Client: The target is acylphosphatase: MQLYVLITGRVQGVGFRNFTQLNAKQLGINGYAKNLPNGKVEVVAEGDKSQLDALIALLKEGPRYARVDALEIDERPFTGDYETFGVRY

The starting nanobody, numbered sequentially along its chain: EVQLQASGGGLVQAGGSLRLSCAASGRTLSDYATAWFRQAPGKEREFVTAITGNTPVISYTDSVKGRFTISRDNAKNTVYLEMNSLKPEDTAVYYCATNTGNGYLGGKSPEDYDYWGQGTQVTVSS

This is the structural model for those sequences.
């Protein structure tokens, strides 16, 4: 399964994308994390449901200086388009 | 005992707006998934939107994205559905439901929800 996640809060400039990448790699999740011009962080994550549930729990917490106010998710079909988890700019 | 009271339905013209409420007792909604489903005459109940957890995780079905907004007032233990730009296709009985599951990905099937409100009718005229 693939998730598209929009993260709202104080989530840019606080190491959020690197935090996401490290945790996703440990969970075996492929995809990317990207800062959006509107101040949100976009995460695309492919994995099984238990892996993705674990990633969502970590994203709700965020790194030390982040404040996560809400996550909006969209479930999408698995694509196989990702071989690792990257940080995008 | 968990009880859900859905209200705020009515008759509106296309392009109009309504706000539905789902007030709960016997359960703190911020600890669980709360979803809106709708059922048009002769059709199955279909998922509309869900809000899950204290840091809310929110999802919408494609046909309502950008028009409907789910929210929760924790002090009132109430979930809301703001419906804007209503279309005749939105005509249905709207149900709120909650589950006991601990997953952050809210279920999209009626079978994923244990407790249901009685529903509130929304009718959108052309």
């Amino acid at each position: 399964m693939q998730l598209y996640v929009l993260i709202t809060g104080r989530v840019q400039g606080v190491g959020f994308r690197n935090f996401t990448q490290l945790n996703a790699k440990q969970l075996g999740i492929n995809g990317y994390a990207k800062n959006l011009p509107n101040g949100k962080v976009e995460v695309v994550a492919e994995g099984d449901k238990s892996q993705l549930d674990a990633l969502i729990a970590l994203l709700k917490e965020g790194p030390r200086y982040a404040r996560v106010d809400a996550l909006e998710i969209d479930e999408r079909p698995f694509t196989g388009d990702y071989e690792t988890f990257g940080v995008r700019y | 005992e968990v009880q859900l009271q859905a209200s705020g339905g009515g008759l509106v013209q296309a392009g109009g707006s309504l706000r539905l409420s789902c007030a709960a007792s016997g359960r703190t909604l911020s600890d669980y998934a709360t979803a809106w489903f709708r059922q048009a005459p002769g059709k199955e109940r279909e998922f509309v939107t869900a809000i899950t957890g204290n840091t809310p995780v929110i999802s919408y079905t494609d046909s309502v994205k950008g028009r409907f907004t789910i929210s929760r007032d924790n002090a009132k233990n109430t979930v809301y559905l703001e419906m804007n730009s209503l279309k005749p296709e939105d005509t249905a009985v709207y149900y709120c439901a909650t589950n006991t599951g601990n997953g952050y990905l809210g279920g999209k099937s009626p079978e994923d929800y244990d407790y249901w409100g009685q529903g509130t009718q929304v009718t959108v005229s052309s």

Consultant: Every structure and outcome here comes from computer prediction, with no laboratory measurement behind it.

Client: Say whether I to K at position 58, with Y to F at position 104, raises binding.

Consultant: It doesn't; predicted binding falls steeply. In the reference, our best design so far, I58 in CDR2 forms backbone hydrogen bonds with target L71 and I73, while Y104 in CDR3 rests on the target's helical I56, A57 and K60. The mutant has no reliable placement, and either change could be responsible.

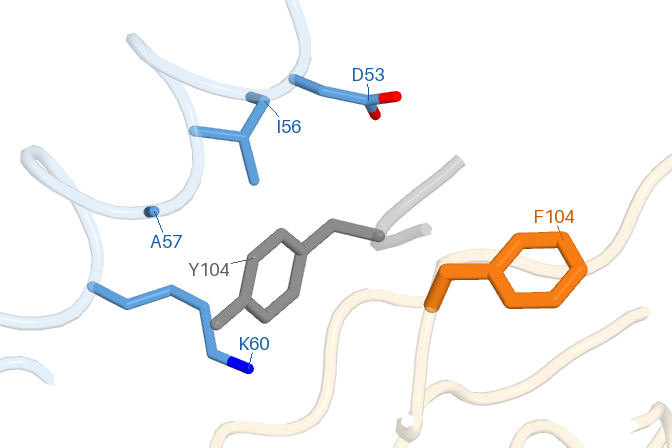
Y to F at position 104, overlaid on the reference pose near D53, I56, A57 and K60, with the old side chain gray, the new orange and target residues blue. Only one of the repeated predictions is pictured each time, with dashes for its possible hydrogen bonds; a bond that most other predictions lack is treated as absent in the text.

Client: Is T to N at position 55 an upgrade over the reference?

Consultant: No, it's a large predicted downgrade. T55 in CDR2 sits against target K60 and V68, whereas the mutant cannot be docked with confidence. Asparagine lacks threonine's methyl group, which may matter beside valine.

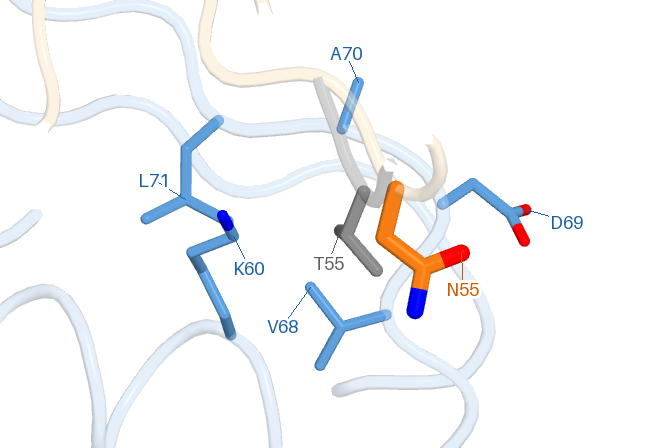
T to N at position 55, with target K60, V68 and D69.

Client: Rank P to L at position 56 against the reference: which binds more strongly?

Consultant: The reference, by a wide predicted margin. The backbone of P56 hydrogen-bonds to target L71, and with leucine no dependable complex emerges. Proline's ring may hold CDR2 in shape for that bond.

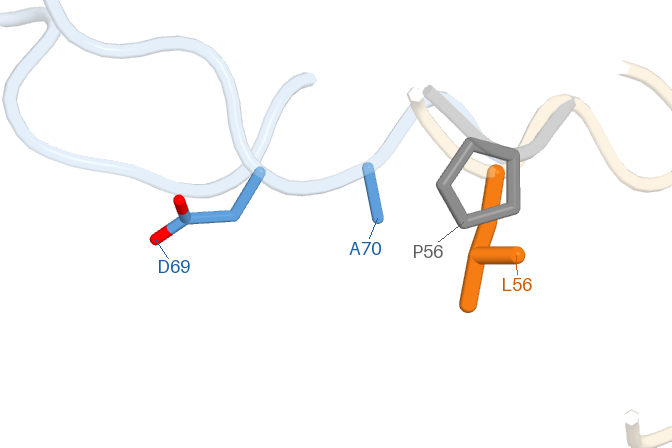
P to L at position 56, with target D69 and A70.

Client: Would T to Q at position 55 hurt how this binder sticks?

Consultant: Yes, it's predicted to hurt badly. Threonine's fit against target K60 and V68 gives way to an uncertain pose. As with asparagine, a polar amide seems ill-suited here.

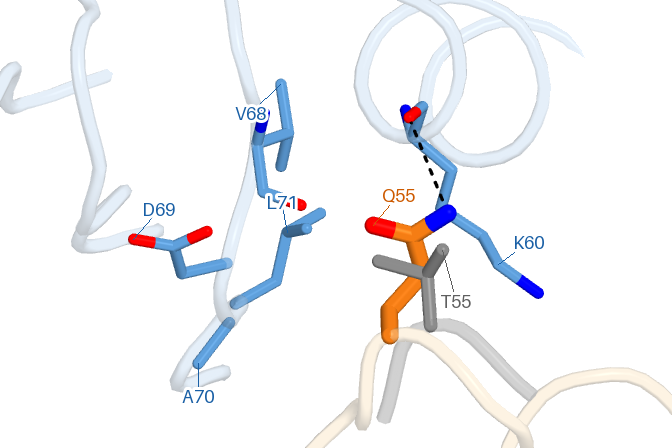
T to Q at position 55, with target K60, V68 and D69.

Client: Any binding penalty from V to M at position 57, S to L at 59 and K to N at 108?

Consultant: Yes, a heavy predicted penalty. V57 nestles among target K60, L71 and I73, while S59 grazes target I73 and K108 grazes target E75. The mutant finds no convincing pose. Larger side chains might crowd CDR2, but the changes cannot be judged separately.

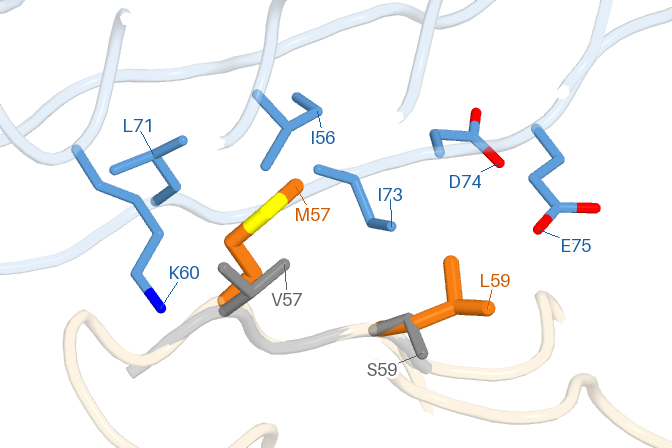
V to M at position 57 and S to L at 59, overlaid on the reference pose near target K60, L71 and I73.

Client: Say whether T to E at position 55, G to K at 103 and Y to V at 104 raise binding.

Consultant: They don't; expected binding drops sharply, and the placement becomes unreliable. The mutant puts a charge where T55 meets target V68, adds a long side chain where G103 brushes target D53, and removes Y104's ring from the target helix. Any of these could contribute.

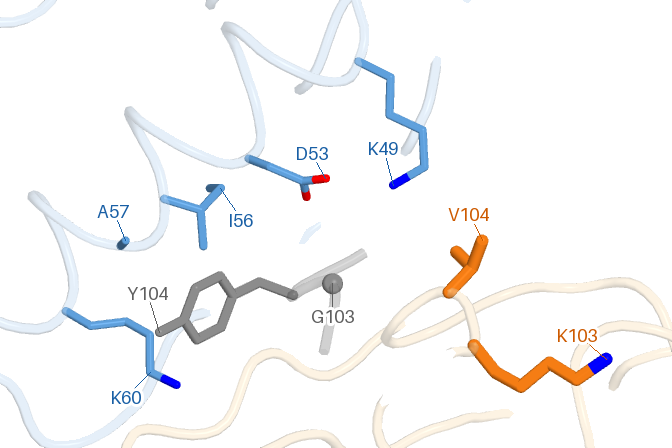
Y to V at position 104 and G to K at 103, overlaid on the reference pose near target D53, I56 and K60.

Client: Is I to V at position 58 an upgrade?

Consultant: No, it's a predicted downgrade, with no trustworthy pose. I58 bonds to target L71 and I73 through its backbone, which valine shares, so the contacts don't explain the loss.

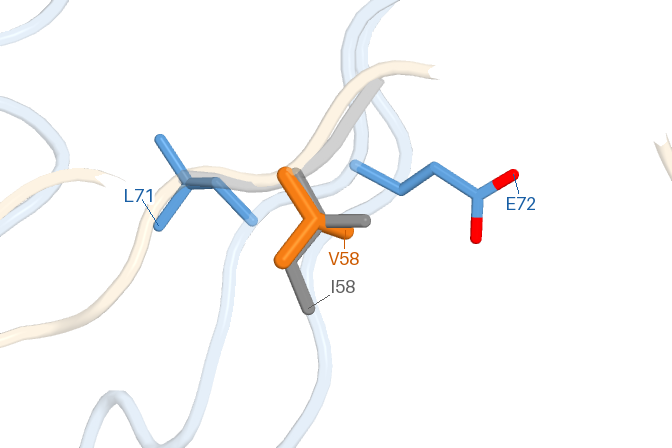
I to V at position 58, with target L71 and E72.

Client: Rank T to S at position 52, V to R at 57 and G to L at 103 against the reference.

Consultant: The reference is predicted to bind far more strongly; the mutant's position is unresolved. T52 and G103 only skim target K60 and D53, respectively. Arginine at 57 would bring a long, positive side chain beside target K60 and the nonpolar L71 and I73, a plausible problem that this combination cannot isolate.

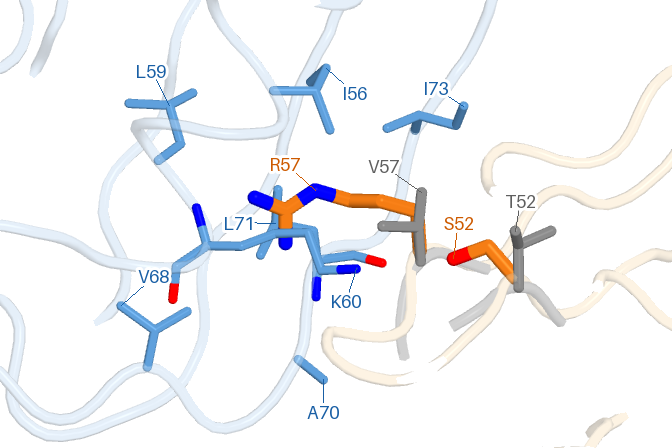
V to R at position 57 and T to S at 52, overlaid on the reference pose near target K60, L71 and I73.

Client: Would P to Y at position 56 hurt binding?

Consultant: Yes, severely, according to the prediction. P56's backbone bond to target L71 gives way to no clear arrangement. With leucine also faring poorly, proline's compactness or rigidity seems important.

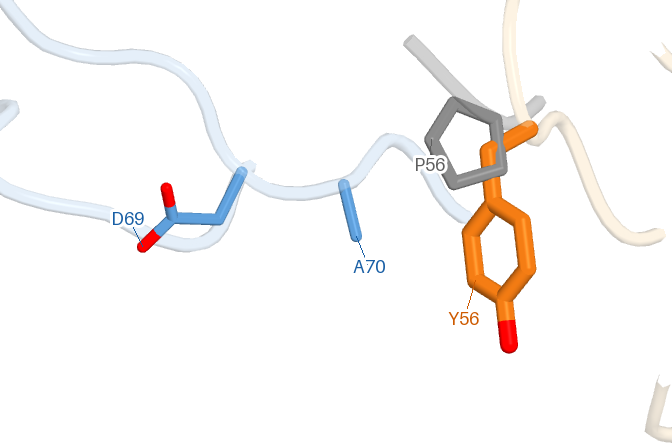
P to Y at position 56, with target D69 and A70.

Client: Any penalty from G to T at position 53?

Consultant: Yes, a predicted penalty. G53 in CDR2 hardly meets target K60, whereas threonine hydrogen-bonds to it, and binder K108 gains a salt bridge with target E75. These gains don't explain the decline; perhaps the loop prefers glycine's freedom to bend.

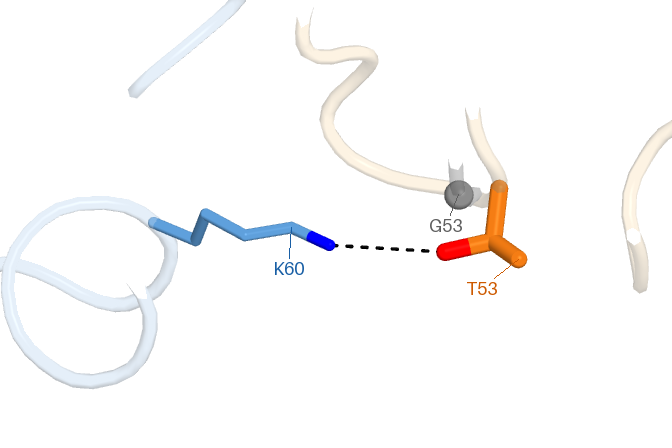
G to T at position 53, with target K60.

Client: Say whether T to P at position 55, Y to F at 104 and E to G at 111 raise binding.

Consultant: They do in the prediction, and this mutant becomes the reference. P55 keeps threonine's contacts with target K60 and V68. F104 loses tyrosine's steady hold on the target helix, and position 111 in CDR3 makes no lasting contact either way. A nonpolar, rigid proline may suit position 55, but the gain belongs to the trio.

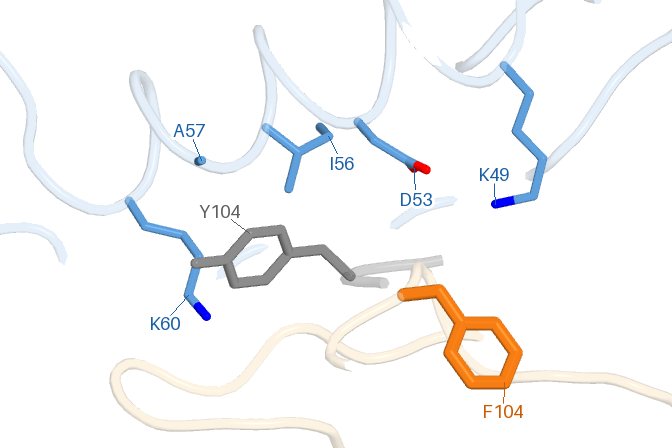
Y to F at position 104, with target I56, A57 and K60.

Client: Is V to I at position 57, with L to P at 105, an upgrade?

Consultant: No, it's an expected downgrade. I57 still meets target K60 and I73 but loses valine's contact with L71. In CDR3, L105 lies against target L3 and I56, while proline keeps no stable contact. Both losses thin the nonpolar interface, which probably accounts for the decline.

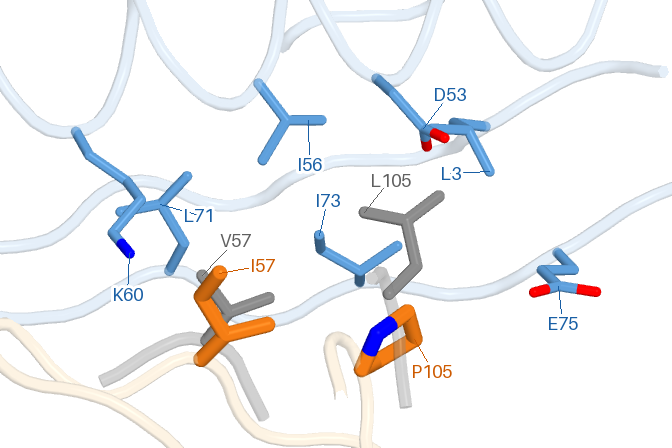
V to I at position 57 and L to P at 105, with target L3, I56, L71 and I73.

Client: Rank G to E at position 53, I to E at 58 and L to I at 105 against the reference.

Consultant: The reference is far stronger in the model, which cannot settle the mutant's pose. G53 lies just by target K60, I58 pairs with the target strand, and L105 covers target L3 and I56. Glutamate at 58 might repel nearby target E72, though the other changes could matter as much.

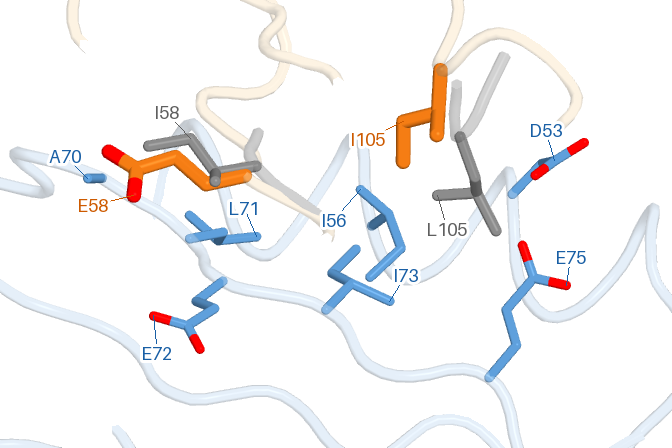
L to I at position 105 and I to E at 58, overlaid on the reference pose near target I56, L71 and E72.

Client: Would K to T at position 108 hurt binding?

Consultant: Yes, it's predicted to hurt greatly, leaving no credible pose. K108 in CDR3 only brushes target E75. Charge attraction may help, but so light a contact doesn't explain so large a loss.

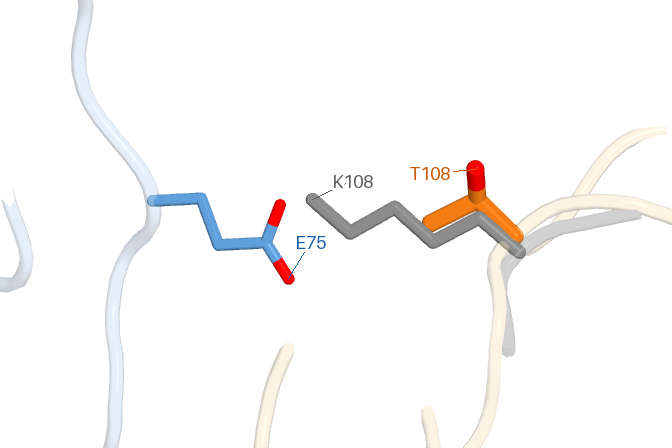
K to T at position 108, with target E75.

Client: Any penalty from S to G at position 59?

Consultant: Yes, a large predicted one. Both residues make only glancing contact with target I73, yet the binder shifts position. Glycine may loosen the CDR2 strand that pairs with the target.

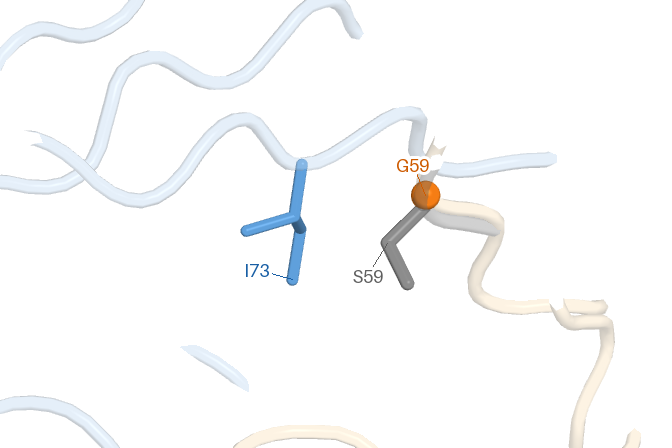
S to G at position 59, with target I73.

Client: Say whether P to D at position 55, with K to N at 108, raises binding.

Consultant: It doesn't; computed binding plunges and the docking is uncertain. Aspartate puts a charge where proline meets target K60 and V68, and asparagine removes the positive charge near target E75. Both positions have already proved sensitive to single changes.

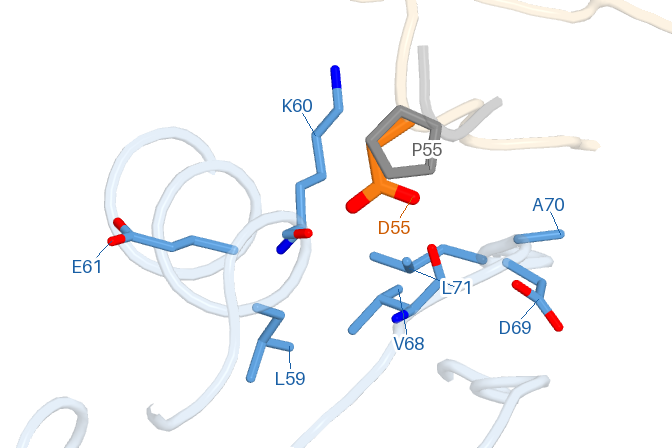
P to D at position 55, overlaid on the reference pose near target K60, V68 and D69.

Client: Is G to I at position 107 an upgrade?

Consultant: Yes, a large predicted upgrade, and it becomes the reference. Neither residue holds steady contact with the target, but binder F104 now reaches target I73, and L105 gains target L52. The effect looks indirect: isoleucine may restrict CDR3 to a shape that presents its neighbors better.

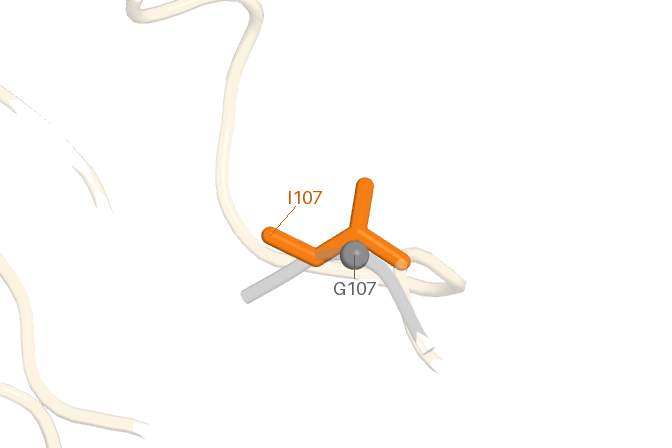
G to I at position 107, with no target residue close enough to draw.

Client: Rank L to R at position 105, with K to R at 108, against the reference.

Consultant: The reference is expected to bind much more strongly. L105 now touches target L3, K49, L52, D53, I56 and E75. Arginine there forms a salt bridge with D53, but leaves the nonpolar residues and sits against the like-charged K49. R108 loses lysine's faint contact with target E75. The binder also shifts, separating P55 from target D69 and V57 from target L71, and breaking G106's backbone bond to target E75. One salt bridge seems poor compensation.

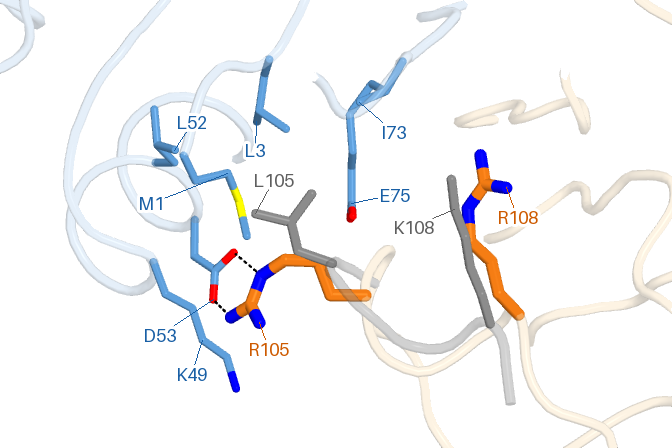
L to R at position 105 and K to R at 108, with target L3, K49, D53 and E75.

Client: Would I to Y at position 58, with F to Y at 104, hurt binding?

Consultant: No, it should help, according to the prediction, and both changes are kept. Y58 preserves the backbone bonds to target L71 and I73 and adds contact with A70 and E72. Y104 trades phenylalanine's contact with target I73 for I56 and K60, hydrogen-bonding to K60 and making a backbone bond to D53. Binder L105 also gains a backbone bond to target D53. Either tyrosine, or both, could supply the improvement.

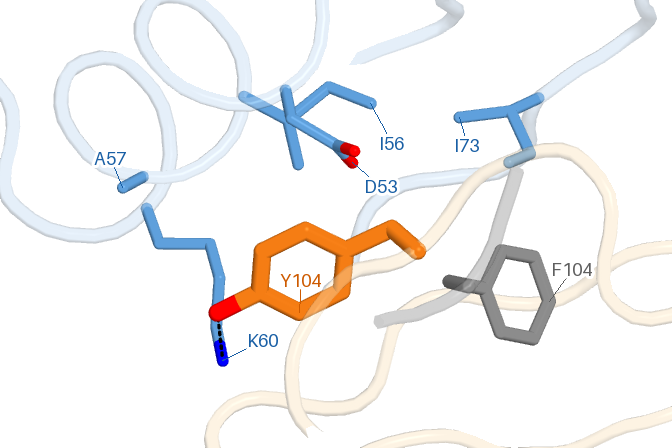
F to Y at position 104, with target D53, I56, K60 and I73.

Client: Which design is best overall?

Consultant: That last mutant, with a confidently modelled interface and far better predicted binding than the start. It carries P55, Y58, I107 and G111, with tyrosine restored at 104: EVQLQASGGGLVQAGGSLRLSCAASGRTLSDYATAWFRQAPGKEREFVTAITGNPPVYSYTDSVKGRFTISRDNAKNTVYLEMNSLKPEDTAVYYCATNTGNGYLGIKSPGDYDYWGQGTQVTVSS

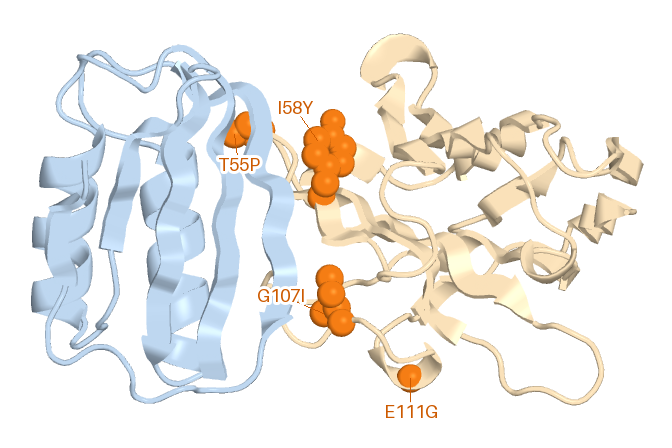
The final complex, target pale blue and binder pale orange, with side chains that differ from the start as orange spheres.

Client: What does this target want from a binder?

Consultant: The predictions favor CDR2 pairing with the target's L71 to I73 strand through the backbones of binder positions 56 and 58. They favor proline at 56, compact and largely nonpolar residues at 55 and 57, and serine over glycine at 59. Tyrosine fits at 58, though it appears only alongside another change. In the binder's framework, Y60 rests on target E72 and K65 forms a salt bridge with target D74.

In CDR3, they favor tyrosine at 104 against the target helix, leucine at 105 against target L3, L52 and I56, isoleucine at 107, apparently to shape the loop, and lysine at 108.

They argue against amides at binder position 55, bulky replacements at 56, threonine at 53 or 108 and valine at 58, and, less certainly, against charges at 55, 57, 58 or 105. An added hydrogen bond or salt bridge alone is no assurance of better predicted binding.